The target is a pilus assembly protein from Enterobacterales.

Target sequence: MASRSLSAARKVLGLVLCALPWGAAQALIDISPKILVMEADQATVTVINTGDTPEFVNVMLYQLTNPGVVPEEERTVPQGVLKEPSLFATPFRLSLGPRQEKKVQLKALKTPEKERVYRLVVAPEKQASISGTQSNVMLLNLGFNGLVRQLPLNRVATWQHRCGAEGVELEATGTVRVEFSDLRLAGQPVDDFNLYPGTPRRLAAKSLSGKVQDKPFSLQCGAGK

Starting binder sequence: MSDIEEIKEMLEKIRPEIEELLKKHSSDDGDISLFLFITFNGKKYEGYITKKGKLVVRPFVEN

Predicted starting complex, target first:
Amino acid sequence: MASRSLSAARKVLGLVLCALPWGAAQALIDISPKILVMEADQATVTVINTGDTPEFVNVMLYQLTNPGVVPEEERTVPQGVLKEPSLFATPFRLSLGPRQEKKVQLKALKTPEKERVYRLVVAPEKQASISGTQSNVMLLNLGFNGLVRQLPLNRVATWQHRCGAEGVELEATGTVRVEFSDLRLAGQPVDDFNLYPGTPRRLAAKSLSGKVQDKPFSLQCGAGK
Amino acid sequence: MSDIEEIKEMLEKIRPEIEELLKKHSSDDGDISLFLFITFNGKKYEGYITKKGKLVVRPFVEN
């Protein structure tokens, strides 16, 4: 009797544990595509409820004012406070049943002369409550942080470098970003990055090689000529 | 311990669940992040966690 009761209690406890994991499988709101390149005045993003419960979802658009930097250095401004907004997302709120998909429309308010970059954030309204060790409570909303590139009509991906005492500065001189990949900075592998107009990049070394726009390149500062 | 350090510590305790969600719903983009909107001690913070394990938390900047 006691051993059977323990087996039954373990099965019931195991079943309850399997039935309670809301953090692992619940309420993830996803978007597709996660990187949207707008070459025209309109585009769509699909918002997906991958969970088992109905969700209300907020859709938020922020302009990224220094695109191409590492994530911890990104600065954003809500679209609604911009003086001259170029892009509009609608609707700003969705109701999604379990496994349901709905579209968000991106509409150009004007065509920029140089590429503008945005973060499109989709997040459920439902907050998770996380308890700390001393009765502290953190309220958390989880969403995906998509990227939207609003391209100009005239698309020029040119760049230049400038050598200084401490290293090299890169500047996008055209209208759209310049893509750097397979990079070695003073012989050391470094992460890929994108160089955007208006956000120059400073590197603390005098040599850089790899690919720019998928074509090999190499530069060396201070090597004479 | 600062509020941001405490927030990060609490997020680290649930990191495995967050990373499982990222893997389950990741595209082939490789550089996907979750956006974190946080309220703690009456203040608002924002952050992200990436597939590669970067965790950023900072005060929410209001205009």
């Amino acid at each position: 009797m006691a051993s059977r009761s323990l087996s039954a209690a373990r099965k019931v406890l195991g079943l309850v544990l399997c039935a309670l994991p809301w953090g692992a499988a619940q309420a993830l709101i996803d978007i597709s595509p996660k990187i949207l390149v707008m070459e025209a005045d309109q585009a769509t993003v699909t918002v997906i409820n991958t969970g088992d419960t109905p969700e209300f979802v907020n859709v938020m658009l922020y302009q990224l004012t220094n695109p191409g930097v590492v994530p911890e250095e990104e600065r954003t401004v809500p679209q609604g406070v911009l003086k001259e907004p170029s892009l509009f997302a609608t609707p700003f709120r969705l109701s999604l049943g379990p496994r349901q998909e709905k579209k968000v429309q991106l509409k150009a308010l004007k065509t920029p002369e140089k590429e503008r970059v945005y973060r499109l954030v989709v997040a459920p309204e439902k907050q998770a409550s996380i308890s700390g060790t001393q009765s502290n409570v953190m309220l958390l909303n989880l969403g995906f942080n998509g990227l939207v590139r609003q391209l100009p009509l005239n698309r020029v991906a040119t760049w230049q470098h400038r050598c200084g005492a401490e290293g090299v500065e890169l500047e996008a001189t055209g209208t759209v970003r310049v893509e750097f990949s397979d990079l070695r900075l003073a012989g050391q592998p470094v992460d890929d990055f994108n160089l955007y107009p208006g956000t120059p990049r400073r590197l603390a070394a005098k040599s850089l090689s790899g690919k720019v726009q998928d074509k090999p390149f190499s530069l060396q500062c201070g090597a004479g000529k | 311990m600062s509020d941001i350090e405490e927030i990060k510590e609490m997020l680290e305790k649930i990191r495995p669940e967050i990373e499982e969600l990222l893997k389950k719903h990741s595209s082939d983009d490789g550089d996907i992040s979750l956006f974190l909107f946080i309220t703690f001690n009456g203040k608002k913070y924002e952050g992200y966690i990436t597939k590669k394990g970067k965790l950023v938390v900072r005060p929410f900047v209001e205009n």

All structures and outcomes below are predictions from a structural model, plausible but untested by experiment.

## Round 1: F37H

F37H, in the binder's first strand, is predicted to be harmless, and the starting design remains the baseline. Both residues form a backbone hydrogen bond with target Asn141, and histidine also rests against it. Strand pairing uses main-chain atoms, which probably explains the tolerance.

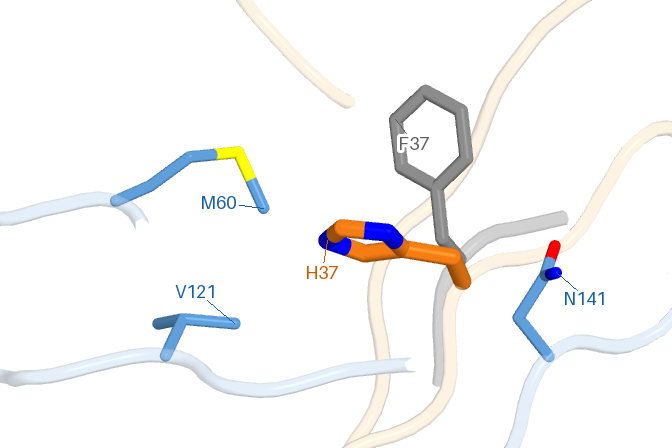
F37H near target Met60, Val121 and Asn141, with the old side chain gray, the new one orange and target residues blue. Only one of the repeated predictions is pictured each time, with dashes for its possible hydrogen bonds; some don't hold up in repeat predictions, and the text doesn't count them.

## Round 2: I32L

The loop mutation I32L leaves the ranking about the same and is not kept. Neither side chain makes a lasting contact with the target, so rearranging this small hydrocarbon group appears to matter little.

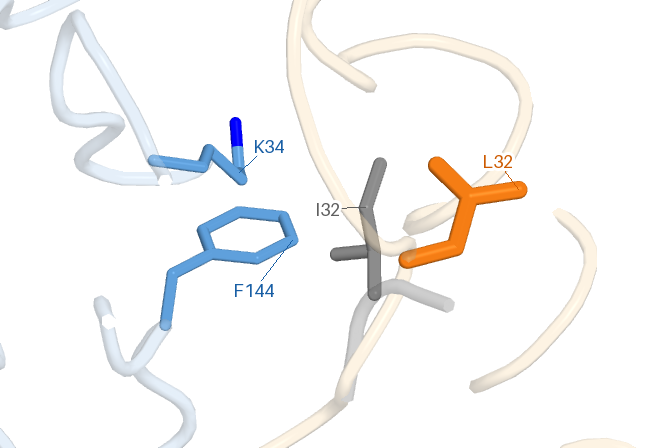
I32L with target Lys34 and Phe144.

## Round 3: M10W

M10W, in the first helix, is expected to hurt and is dropped. Binder Met10 lies against target Ile130, Gly132 and Met138; tryptophan keeps Ile130 and Met138 but trades Gly132 for Ser131. A flexible methionine may follow this surface better than a rigid indole, and new contacts elsewhere do not compensate.

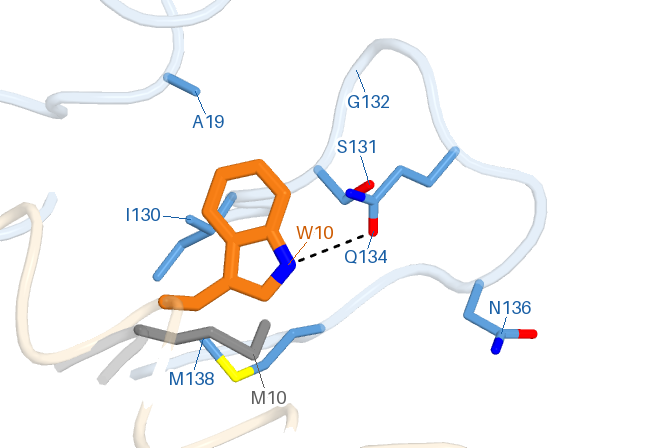
M10W among target Ile130, Ser131, Gly132 and Met138.

## Round 4: L34F+R58Q

L34F+R58Q ranks worse than the baseline. In the binder's first strand, Phe34 retains leucine's contact with target Phe144 and adds Leu142. In the third strand, Arg58 donates a hydrogen bond to the backbone of target Glu72, which the shorter glutamine only grazes. Either the lost bond or the added bulk could be responsible.

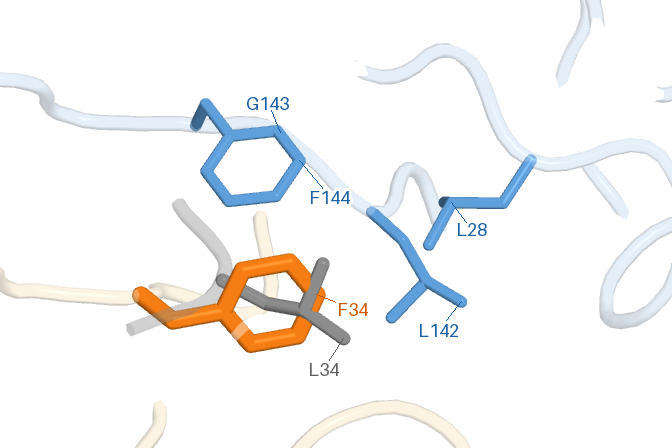
L34F beside target Leu28, Leu142, Gly143 and Phe144.

## Round 5: F35V

With F35V, predicted affinity is essentially unchanged, and the baseline stands. Valine preserves both the first strand's backbone bond to target Gly143 and the contact with target Asn145. Beta-branched residues suit strands, and the aromatic ring seems dispensable here.

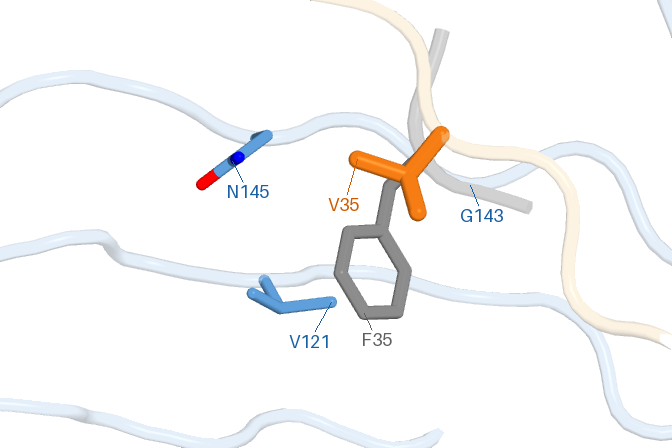
F35V with target Val121, Gly143 and Asn145.

## Round 6: F40H

F40H is expected neither to help nor to hurt, and is set aside. Phe40, in the binder's first strand, covers target Asn136, Val137 and Met138, whereas histidine merely brushes the latter two. Since this loss carries no clear cost, those contacts may contribute little.

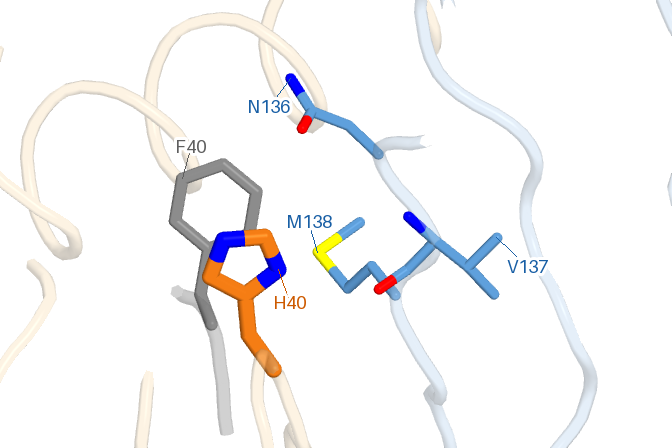
F40H beside target Asn136, Val137 and Met138.

## Round 7: K13Y

The helix mutation K13Y ranks level with the baseline and is not adopted. Binder Lys13 scarcely reaches target Thr133, and tyrosine finds no stable partner. An aromatic ring presumably offers little without a surface to cover.

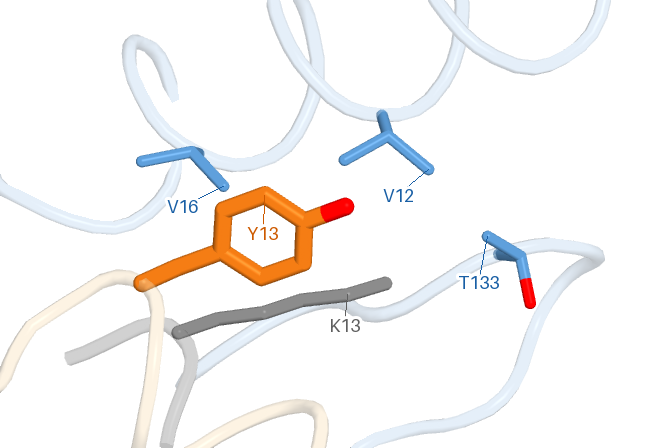
K13Y with target Val12, Val16 and Thr133.

## Round 8: Y48F+R58K

Y48F+R58K is predicted to be harmless, without displacing the baseline. In the binder's second strand, Tyr48 touches target Pro71, while phenylalanine touches Glu72 as well. Binder Lys58 keeps arginine's hydrogen bond to the backbone of target Glu72 and adds one to that of Glu74. Both mutations conserve the basic chemistry: a ring against proline, and a positive donor near acidic residues.

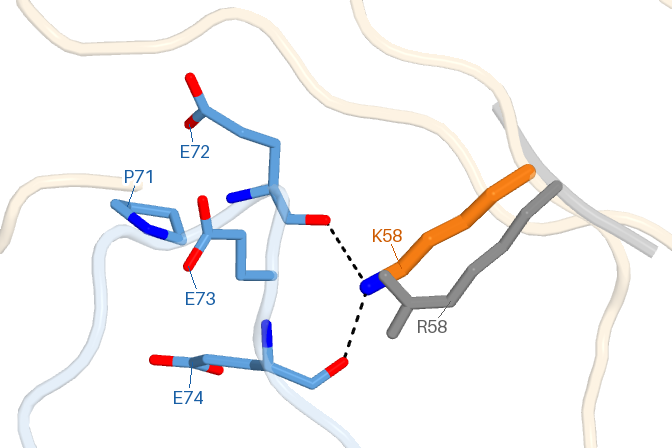
R58K near target Pro71, Glu72, Glu73 and Glu74.

## Round 9: L34F+I38T

L34F+I38T, both in the first strand, gives a poorer predicted binder. Phe34 now meets target Leu142 in place of Phe144. Binder Thr38 keeps isoleucine's contact with target Met138 and adds a hydrogen bond to the backbone of Leu139, but puts a polar group in hydrophobic surroundings. L34F also appears in the unfavorable pair of round 4, which makes it suspect, although neither round isolates it.

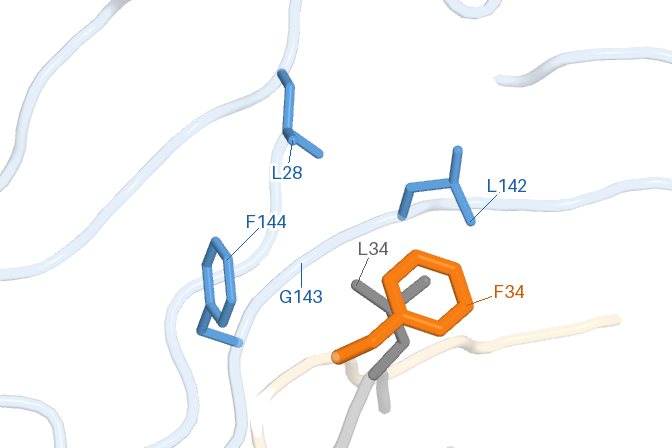
L34F among target Leu28, Leu142, Gly143 and Phe144.

## Round 10: F40L

F40L makes no appreciable difference to the ranking, so Phe40 stays. Leucine holds on to target Met138 while giving up Asn136 and Val137. Together with F40H, this suggests that the position does not need phenylalanine's broad coverage.

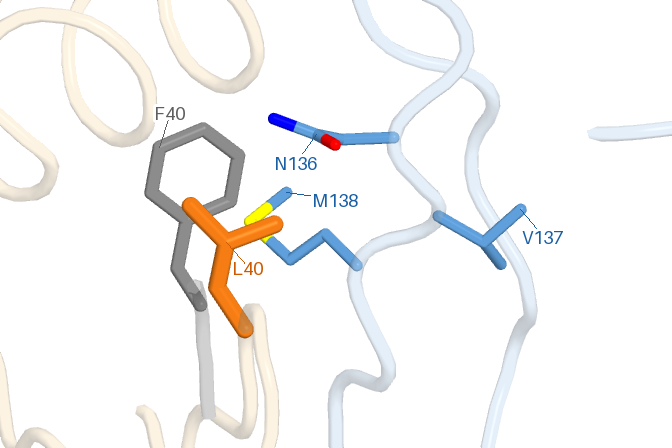
F40L beside target Asn136, Val137 and Met138.

## Round 11: H25L+T39I

Predicted affinity is lower for H25L+T39I. His25, in a binder loop, contacts target Leu28, Thr50 and Phe144. Leucine keeps Phe144 and a backbone hydrogen bond to target Lys34, but exchanges the others for Asp30, an awkward neighbor for a hydrocarbon. Binder Ile39 pairs with target Leu139 just as threonine does, while binder Tyr48 loses target Pro71. The loop change is a plausible cause, but the mutations are not separated.

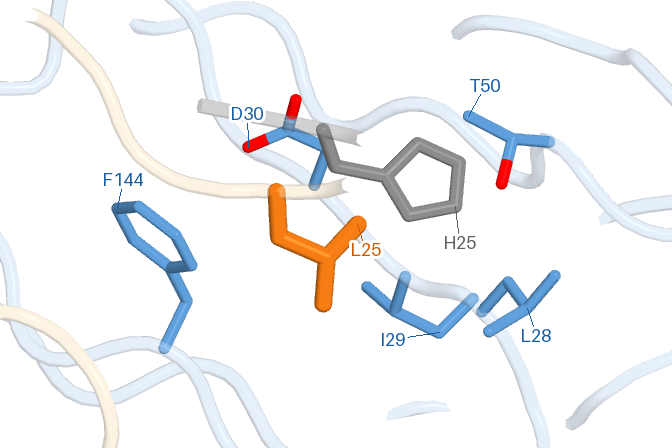
H25L with target Leu28, Asp30, Thr50 and Phe144.

## Round 12: I7Y

I7Y is predicted to be very harmful. In the baseline, Ile7 of the binder's first helix sits against target Met138, as do binder Met10, Leu11 and Ile38. The variant cannot be placed reliably on the target, so its contacts are unknown. A large ring with a polar tip may simply not fit this hydrophobic cluster.

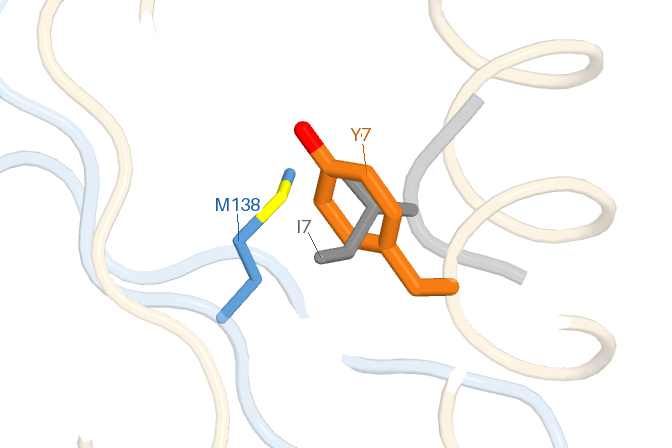
I7Y near target Met138, with the variant superimposed on the baseline's pose.

## Round 13: I14W+H25V

I14W+H25V ranks worse, leaving the starting design as the baseline. On the binder helix, Trp14 keeps isoleucine's contact with target Ile130 and reaches Leu20 and Pro21. In the loop, Val25 retains target Phe144 but swaps Leu28 and Thr50 for Asp30, and loses the bond to Lys34. The resemblance to round 11 hints that histidine suits this site, though tryptophan's bulk could also be at fault.

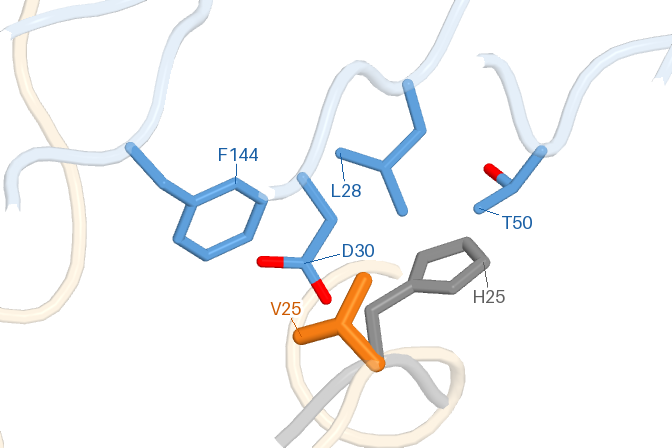
H25V with target Leu28, Asp30, Thr50 and Phe144.

## Round 14: Y48F+N63Q

Y48F+N63Q is a better predicted binder and becomes the baseline. Phe48 again adds target Glu72 to its Pro71 contact. At the binder's C terminus, Asn63 touches only target Pro78; glutamine, one methylene longer, also reaches Met60 and Tyr62 and hydrogen bonds to the backbone of Leu61. Elsewhere, binder Asp31 gains a salt bridge to target Arg119, and binder Ile32 meets target Pro71. The neutral result of round 8 points toward Gln63 as the source of the gain, but neither mutation is tested alone.

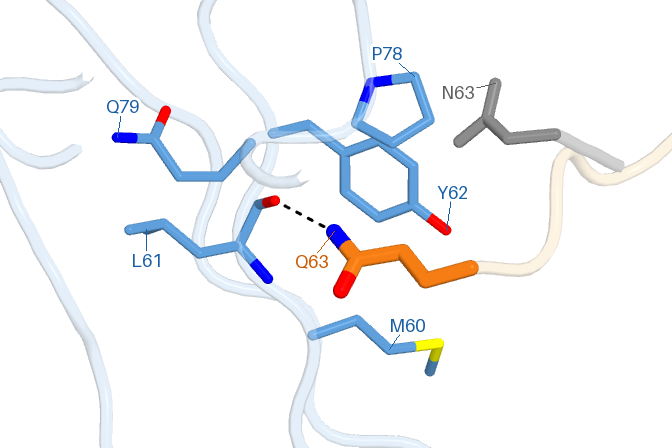
N63Q near target Met60, Leu61, Tyr62 and Pro78, with the old binder superimposed on the new pose.

## Round 15: F35V+F48K

F35V+F48K is expected to hurt and is discarded. Binder Val35 preserves the interactions with target Gly143 and Asn145. Binder Lys48 forms a salt bridge with target Glu74 but abandons Pro71 and Glu72, and the bridge from binder Asp31 to target Arg119 disappears. Because F35V alone is harmless on the earlier baseline, lysine is the likelier cause: a charge pair may be a poor replacement for a ring lying against proline.

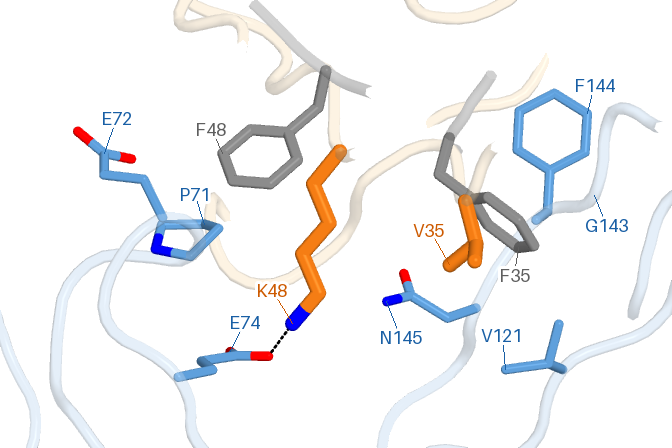
F35V+F48K with target Pro71, Glu72, Glu74, Gly143 and Asn145.

## Round 16: D31Y

The loop mutation D31Y is predicted to be helpful and is carried forward. Aspartate's salt bridge to target Arg119 gives way to contacts with target Ile35 and Leu147 and hydrogen bonds to Arg177 and Asn194. Tyrosine probably suits this mixed patch because it can cover nonpolar side chains while still engaging polar ones.

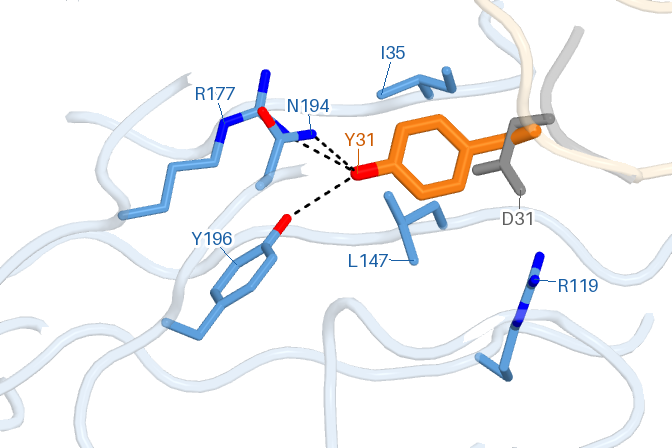
D31Y among target Ile35, Arg119, Leu147, Arg177 and Asn194.

## Round 17: S33F

Predicted affinity is higher with S33F, which joins the baseline. This loop position keeps its backbone bond to target Asn145, and the new ring settles against target Lys34, Ile35 and Phe144. Its neighbors adjust: binder Asp29 and Tyr31 both leave target Ile35, and Tyr31 releases target Arg177, while Asp29 gains a salt bridge to that arginine and a hydrogen bond to target Asn194. The benefit may reflect both added burial and this rearrangement.

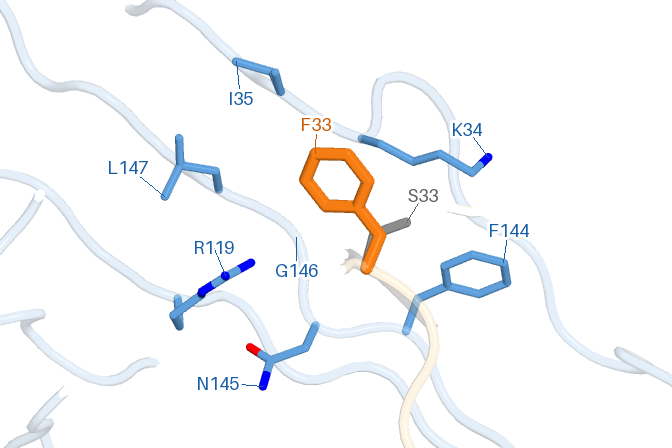
S33F among target Lys34, Ile35, Phe144 and Asn145.

## Round 18: L21F

L21F, in the first helix, ranks worse and is not kept. Leucine touches target Gln26, whereas phenylalanine reaches target Leu28 and Leu142. That looks like a good hydrophobic match, but binder Asp29 loses target Asn194 and binder Phe33 loses target Phe144. The larger ring may gain its contacts at the loop's expense.

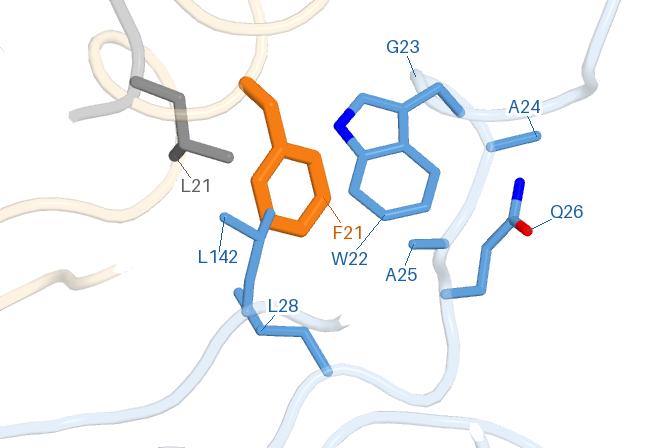
L21F with target Gln26, Leu28 and Leu142.

## The resulting design

The best design is that of round 17, Y48F+N63Q+D31Y+S33F. It ranks far better than the start, and its interface is predicted with confidence.

Final binder sequence: MSDIEEIKEMLEKIRPEIEELLKKHSSDDGYIFLFLFITFNGKKYEGFITKKGKLVVRPFVEQ

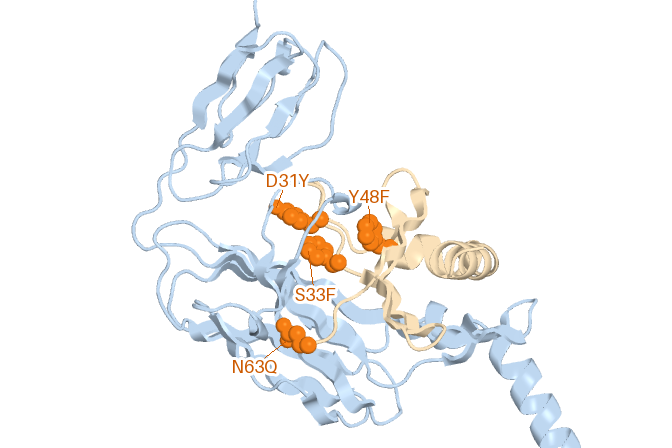
The final complex, with the target pale blue, the binder pale orange and the mutated side chains as orange spheres.

The predictions favor a binder whose residues 33, 35, 37 and 39 pair through the backbone with target Asn145, Gly143, Asn141 and Leu139. Alongside, nonaromatic hydrophobic residues at binder positions 7, 10, 11 and 38 gather around target Met138. The preferred loop has Phe33 covering nonpolar surface, Tyr31 touching target Leu147 and bonding to Asn194 and Tyr196, and Asp29 facing target Arg177. The models also favor a ring at binder position 48 against target Pro71 and, less certainly, histidine at 25, a long positive donor at 58 and glutamine at 63.

Binder positions 13, 32, 35, 37 and 40 tolerate the substitutions tried. The predictions argue against bulky aromatics at helix positions 10, 21 and especially 7, and probably against phenylalanine at 34 or lysine at 48.